Interviewer: The target is a GyrI-like domain-containing protein from Bacillota, possibly just one domain of it: MYFETIPAENCVEILHIGAYDDEPISFQKMDLFAKETNVKRSKNYHREIYLNNENRVSKDKLKTILYYPIE

The starting binder is a nanobody, numbered sequentially along its chain: QVQLVESGGGSVQAGGSLRLSCAASGSISDDYVMAWFRQAPGKGREGVAVIIGNTRYADAVKGRFTISQDNAKNTLYLQMNSLKPEDTAMYYCAANPEGVILHPPDYYPAMDYWGQGTQVTVSS

The predicted pose of the binder on its target:
Amino acid sequence: MYFETIPAENCVEILHIGAYDDEPISFQKMDLFAKETNVKRSKNYHREIYLNNENRVSKDKLKTILYYPIE
Amino acid sequence: QVQLVESGGGSVQAGGSLRLSCAASGSISDDYVMAWFRQAPGKGREGVAVIIGNTRYADAVKGRFTISQDNAKNTLYLQMNSLKPEDTAMYYCAANPEGVILHPPDYYPAMDYWGQGTQVTVSS
């Protein structure tokens, strides 16, 4: 297994634990955090890194890194 | 509220090994972001290793240091092998219970909890 590198661009990042359909909850946490730390999201897209596989774990144990760039 | 206490620091000759521990006063879980930082005298604090789902390392320590977490013991570890004099620093454990962080590590104020630090000194 390789270690993934830290993203090169400035970003807000969260570990999402749970079903993919619950990702909006994590985005709300990211947006609140960005507001509290006075950083501004720079793009409308986000990226995901899947750390495990729904074929191997239950939905409540899925782990996904979500991140979006900031200015 | 989480309190973090580091231990395991000390003096060692170059090429040696140390294992740092960070005991948490409350339960930690897989959704915490846990990290080790270090600060050498007269320098800024820098990220060393982080767990956010997976492990990530600063280039200077990659292949020599291993971060790990034992949630049953509420403890974060840093195994440091092949130590060099430039690894001499105060090492800090840090945590963010919300699982949210900023990158790059110079967005330092994003970590909610910090330990007091443990000194690592590597002599040639």

Designer: Every structure and binding outcome here is computed, and none is measured.

Interviewer: The first candidate takes isoleucine 101 to tyrosine, in the binder's CDR3 loop. Would it hold the target more firmly?

Designer: No, less firmly, the prediction says. Ile101 makes a backbone-to-backbone hydrogen bond with the target's Glu13, and with tyrosine the binder has no reliable placement. The bulky ring may disturb that pairing.

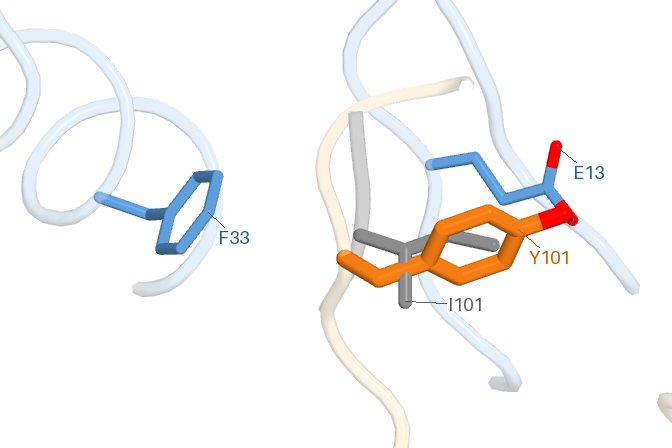
Isoleucine 101 to tyrosine near the target's Glu13 and Phe33, with the old side chain gray, the new one orange and target residues blue. In every panel, a dashed line is a polar contact in that particular model; the text follows the consensus of the predictions, so the two can differ.

Interviewer: Does valine 100 to leucine, next door, impair binding?

Designer: No, it improves predicted binding. Valine rests against the target's Ile14 and Phe33. The longer leucine keeps both and reaches Met30, probably filling this hydrophobic patch better. In CDR2, the binder's Arg56 gains contact with the target's Glu4, and its Tyr57 forms backbone hydrogen bonds to Glu4 and Ile6. This becomes the parent sequence.

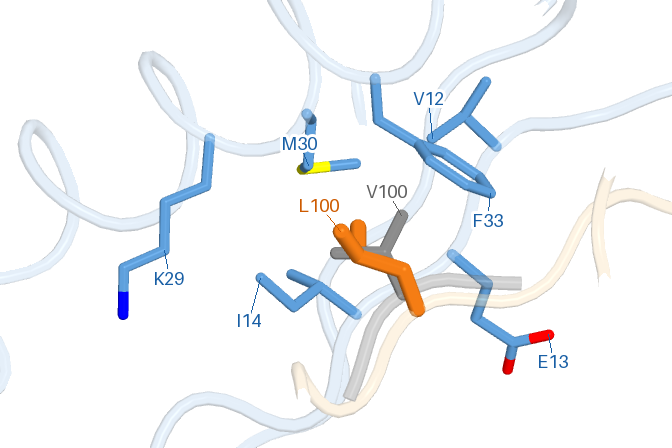
Valine 100 to leucine near the target's Ile14, Met30 and Phe33.

Interviewer: After arginine 56 to tyrosine, in CDR2, how well does it bind?

Designer: Far less well, by prediction. Arginine lies along the target's Glu4, Ile6 and Pro7 and forms a salt bridge with Glu13. Tyrosine lacks the positive charge, which may be why the model cannot settle on a pose.

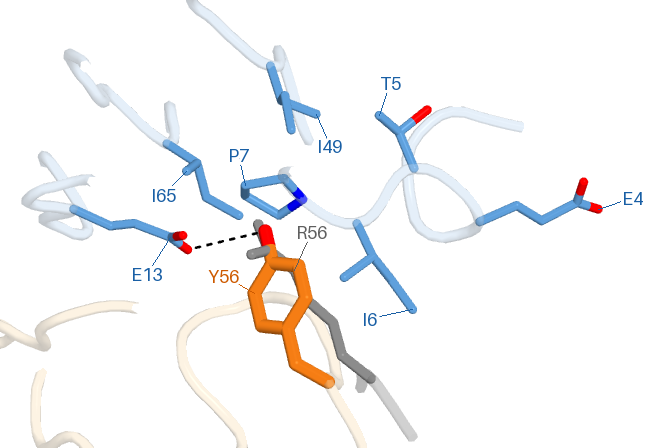
Arginine 56 to tyrosine near the target's Glu4, Ile6, Pro7 and Glu13.

Interviewer: Would tyrosine 57 to phenylalanine, also in CDR2, tighten the hold?

Designer: No, the computed hold is weaker, and the placement becomes uncertain. Tyr57 touches the target's Phe3 and bonds through its backbone to Glu4 and Ile6. Phenylalanine could do the same, so these contacts don't explain why losing the hydroxyl matters.

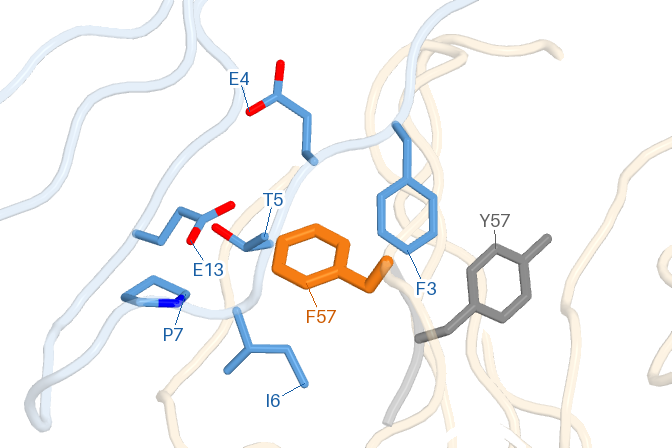
Tyrosine 57 to phenylalanine near the target's Phe3, Glu4 and Ile6.

Interviewer: Does proline 105 to leucine, in CDR3, hurt binding?

Designer: No, predicted binding improves greatly. Oddly, proline touches the target's Ile6, while leucine has no stable contact, and some CDR2 contacts disappear. The binder's His103 does gain a hydrogen bond to the backbone of the target's Pro7. Perhaps removing proline's rigid ring lets the loop settle better. This is the new parent sequence.

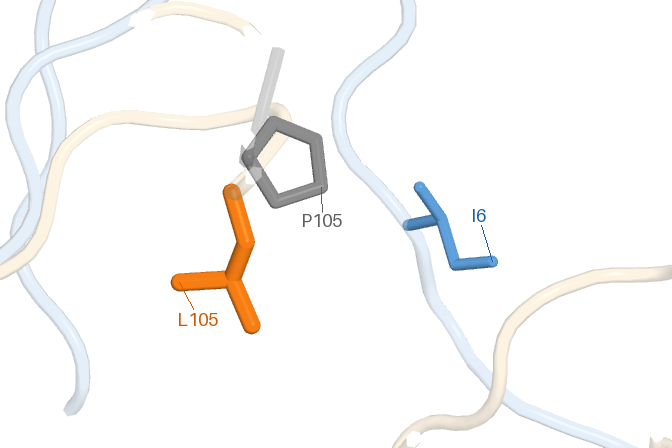
Proline 105 to leucine near the target's Ile6.

Interviewer: How does it bind after tyrosine 108 to asparagine, further along CDR3?

Designer: Probably far less well. Neither residue consistently touches the target here, yet the binder's His103 loses its bond to the target's Pro7, and the binder's Ile52 shifts from Ile65 to Glu13 and Ile14. The aromatic ring may support the loop's shape.

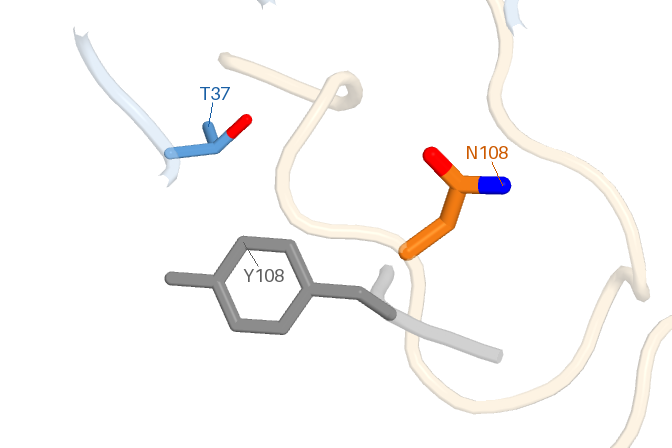
Tyrosine 108 to asparagine near the target's Thr37.

Interviewer: Would arginine 56 to proline give a firmer grip?

Designer: No, a much weaker one is predicted. Proline loses the salt bridge to the target's Glu13 and makes no lasting contact, while the binder's Leu102 leaves the target's Val39. Both replacements at 56 remove the charge, suggesting that it matters, though proline may also strain the backbone.

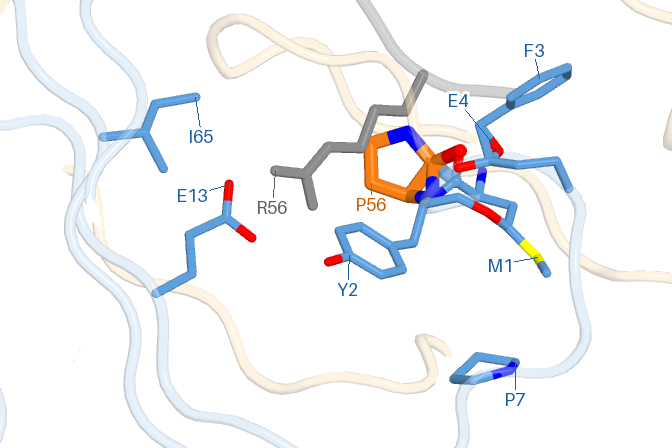
Arginine 56 to proline near the target's Glu4, Pro7 and Glu13.

Interviewer: Is binding impaired by histidine 103 to tyrosine, in CDR3?

Designer: No, it is expected to improve. Histidine touches the target's Pro7 and Glu13, with hydrogen bonds to the backbones of Pro7 and Cys11. Tyrosine gives up the Pro7 bond but adds one to Glu13, and also lies against Ile6 and Cys11. A larger ring with a polar tip seems to suit this partly greasy, partly acidic surface. The binder's Val50 reaches Ile6 too, and the mutation joins the parent sequence.

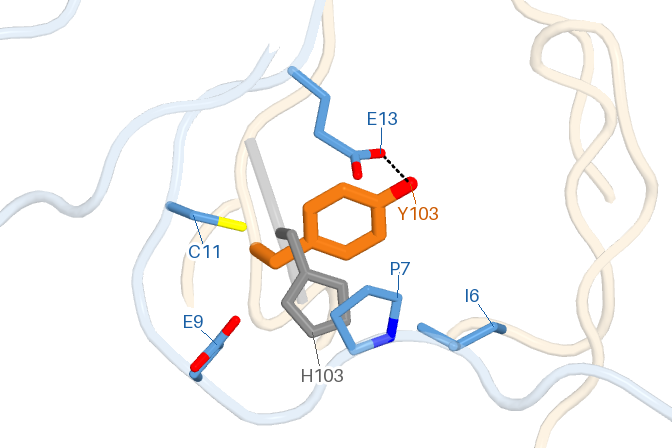
Histidine 103 to tyrosine near the target's Ile6, Pro7, Cys11 and Glu13.

Interviewer: And after leucine 105 to valine?

Designer: It probably binds about as well as before. In the current parent sequence, Leu105 touches the target's Ile6, and valine does too. Either hydrophobic side chain seems adequate, consistent with the earlier gain coming from removing proline. Leucine stays.

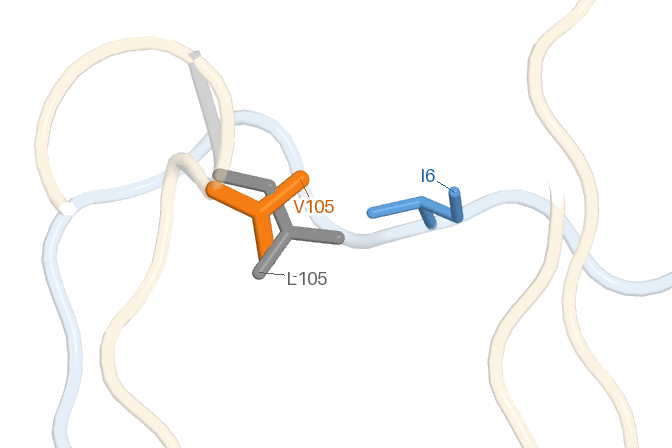
Leucine 105 to valine near the target's Ile6.

Interviewer: On this parent sequence, would isoleucine 101 to tyrosine hold more firmly?

Designer: No, far less firmly in the model. Tyrosine keeps the backbone bond to the target's Glu13 and adds another hydrogen bond and side-chain contact there. But the binder shifts: its Val50 leaves the target's Ile6, and its Ile52 leaves Glu13 and Ile14. Local gains apparently come at the expense of the wider fit.

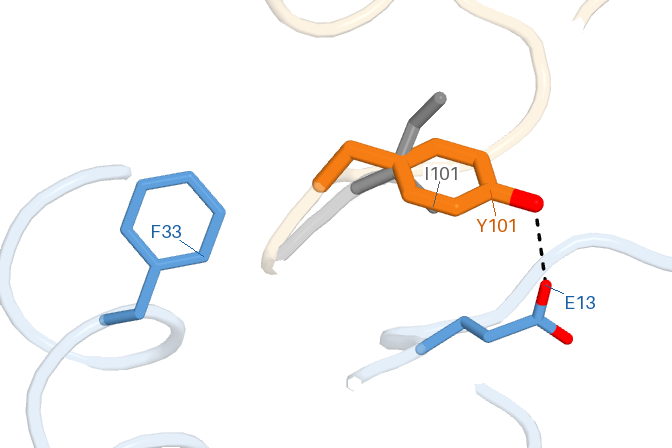
Isoleucine 101 to tyrosine near the target's Glu13 and Phe33.

Interviewer: Does tyrosine 103 to phenylalanine impair binding?

Designer: Yes, severely, according to the prediction, and no dependable pose emerges. Phenylalanine keeps the ring but lacks the hydroxyl, the likely partner for the target's Glu13. Both histidine and tyrosine can hydrogen-bond through their side chains, so that ability seems important here.

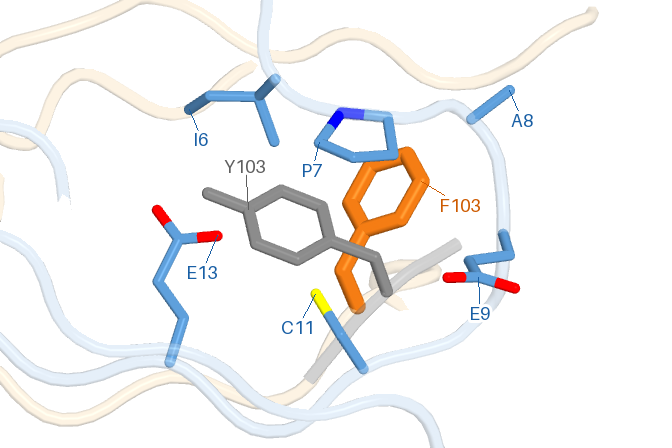
Tyrosine 103 to phenylalanine near the target's Ile6, Pro7, Cys11 and Glu13.

Interviewer: How well does it bind with leucine 100 to tyrosine?

Designer: Probably less well. Tyrosine still meets the target's Ile14 and Phe33 but loses Met30, which valine also misses. Flexible leucine appears to fit this patch better than a shorter branch or a flat ring.

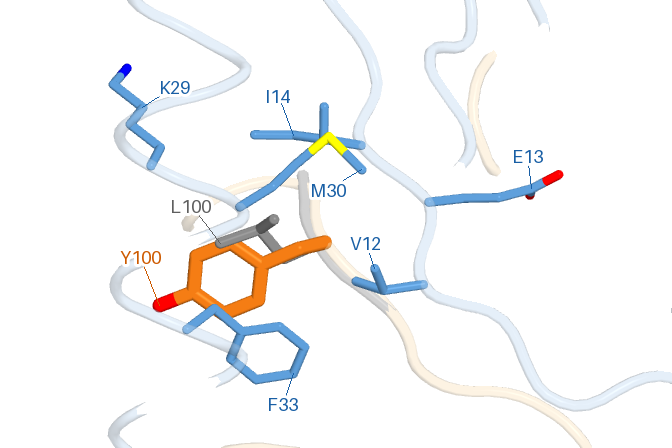
Leucine 100 to tyrosine near the target's Ile14, Met30 and Phe33.

Interviewer: Would isoleucine 52 to arginine, in CDR2, strengthen the hold?

Designer: No, the predicted hold is far weaker, without a trustworthy placement. Isoleucine nestles against the target's Glu13, Ile14, Leu15 and Ile65. Even with a glutamate nearby, a long, charged side chain probably fits poorly in this mostly hydrophobic spot.

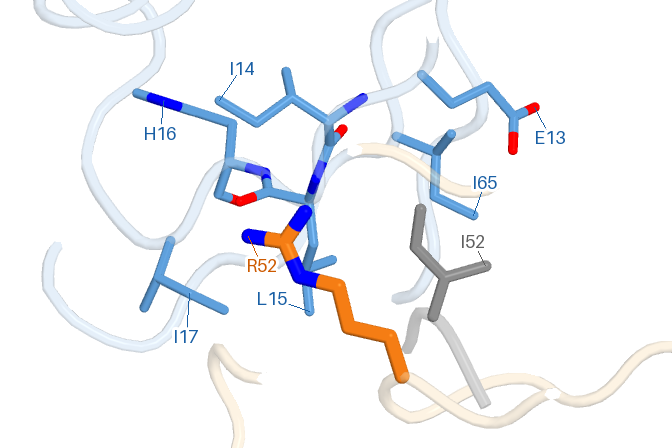
Isoleucine 52 to arginine, overlaid on the parent sequence's pose, near the target's Glu13, Ile14, Leu15 and Ile65.

Interviewer: Does isoleucine 101 to leucine harm binding?

Designer: Yes, computed binding is impaired. The backbone bond to the target's Glu13 survives, but the binder's Ile52 loses the target's Ile65, and its Pro104 loses Ala8. Isoleucine branches close to the backbone, unlike leucine or tyrosine, and may help keep this stretch extended for strand pairing.

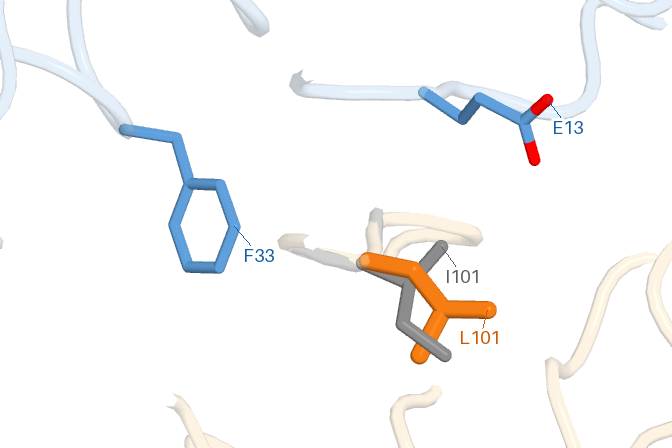
Isoleucine 101 to leucine near the target's Glu13 and Phe33.

Interviewer: What is binding like after aspartate 31 to asparagine, in CDR1?

Designer: Probably about the same. Both touch the target's Ile17, so the charge seems dispensable. A new salt bridge between the binder's Glu98 and the target's Lys29 brings no clear benefit, and the parent sequence keeps aspartate.

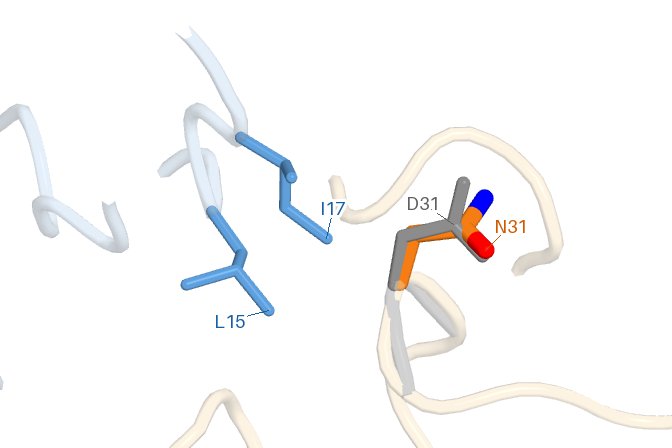
Aspartate 31 to asparagine near the target's Leu15 and Ile17.

Interviewer: Would glycine 53 to aspartate, in CDR2, make it hold more firmly?

Designer: No, it is predicted to hold much less firmly. Glycine only grazes the target's Leu15 and Leu51. Aspartate contacts Leu51 and forms a salt bridge with the target's Lys63, but the binder's Asp30 loses its own bridge to that lysine, and its Asp31 leaves Ile17. The new charge seems merely to displace an existing partner while crowding a hydrophobic spot.

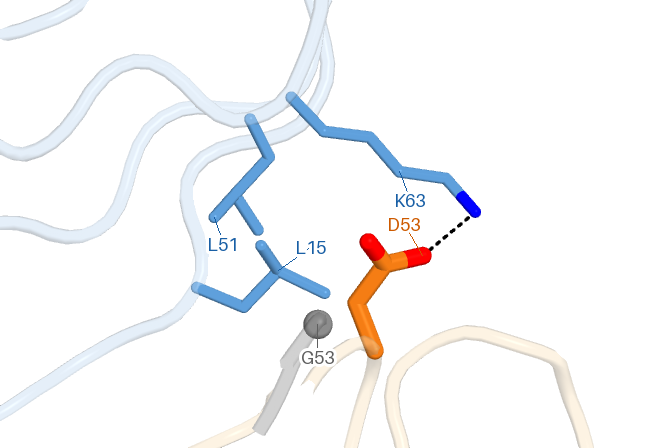
Glycine 53 to aspartate near the target's Leu15, Leu51 and Lys63.

Interviewer: Does proline 104 to leucine, in CDR3, impair binding?

Designer: Yes, predicted binding suffers badly. Proline touches the target's Ala8 and Asn10, while leucine keeps only Asn10. The binder's Leu102 trades the target's Val12 for Ile70, and its Leu105 moves from Ile6 to Ala8 and Glu9. This proline probably holds the loop in register.

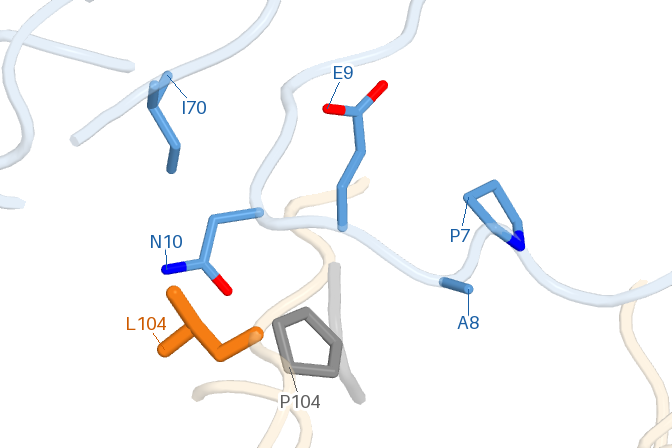
Proline 104 to leucine near the target's Ala8, Glu9 and Asn10.

Interviewer: Which candidate comes out best overall?

Designer: The one combining valine 100 to leucine, proline 105 to leucine and histidine 103 to tyrosine. It is predicted to bind far better than the start, with a confidently modelled interface: QVQLVESGGGSVQAGGSLRLSCAASGSISDDYVMAWFRQAPGKGREGVAVIIGNTRYADAVKGRFTISQDNAKNTLYLQMNSLKPEDTAMYYCAANPEGLILYPLDYYPAMDYWGQGTQVTVSS

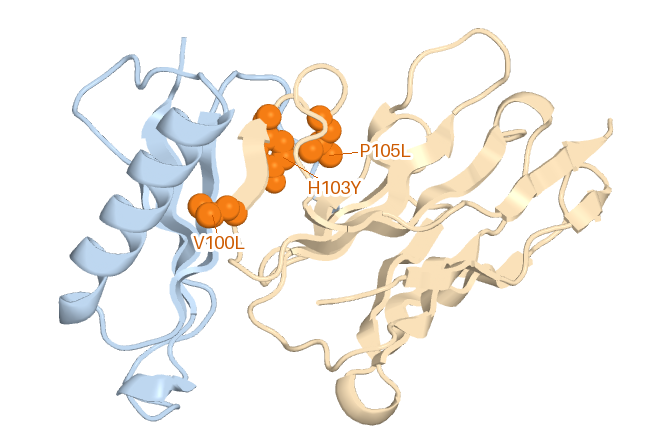
The final complex, with the target pale blue, the binder pale orange and the side chains that differ from the start as orange spheres.

Interviewer: What does this target want from a binder?

Designer: The predictions favor a CDR3 whose backbone pairs with the target's strand at Cys11, Glu13 and Leu15. On the binder, they favor leucine at 100 for the target's Ile14, Met30 and Phe33, with isoleucine at 101 and proline at 104, apparently for loop shape. Leu102 covers the target's Val12, Phe33, Thr37 and Val39, and Tyr108 now meets Val39 and Ile70. Leucine or valine serves at 105.

The target's Glu13 is best met by a positive charge at binder position 56 and a hydrogen-bonding ring at 103. CDR2 does best with hydrophobic Ile52, tiny Gly53 and Tyr57, leaving the target's Lys63 to the binder's Asp30.

The predictions discourage tyrosine at 100 or 101, proline at 105, added charge at 52 or 53, and removing the hydroxyl at 57 or 103. They give little reward for a new contact that unsettles the surrounding fit.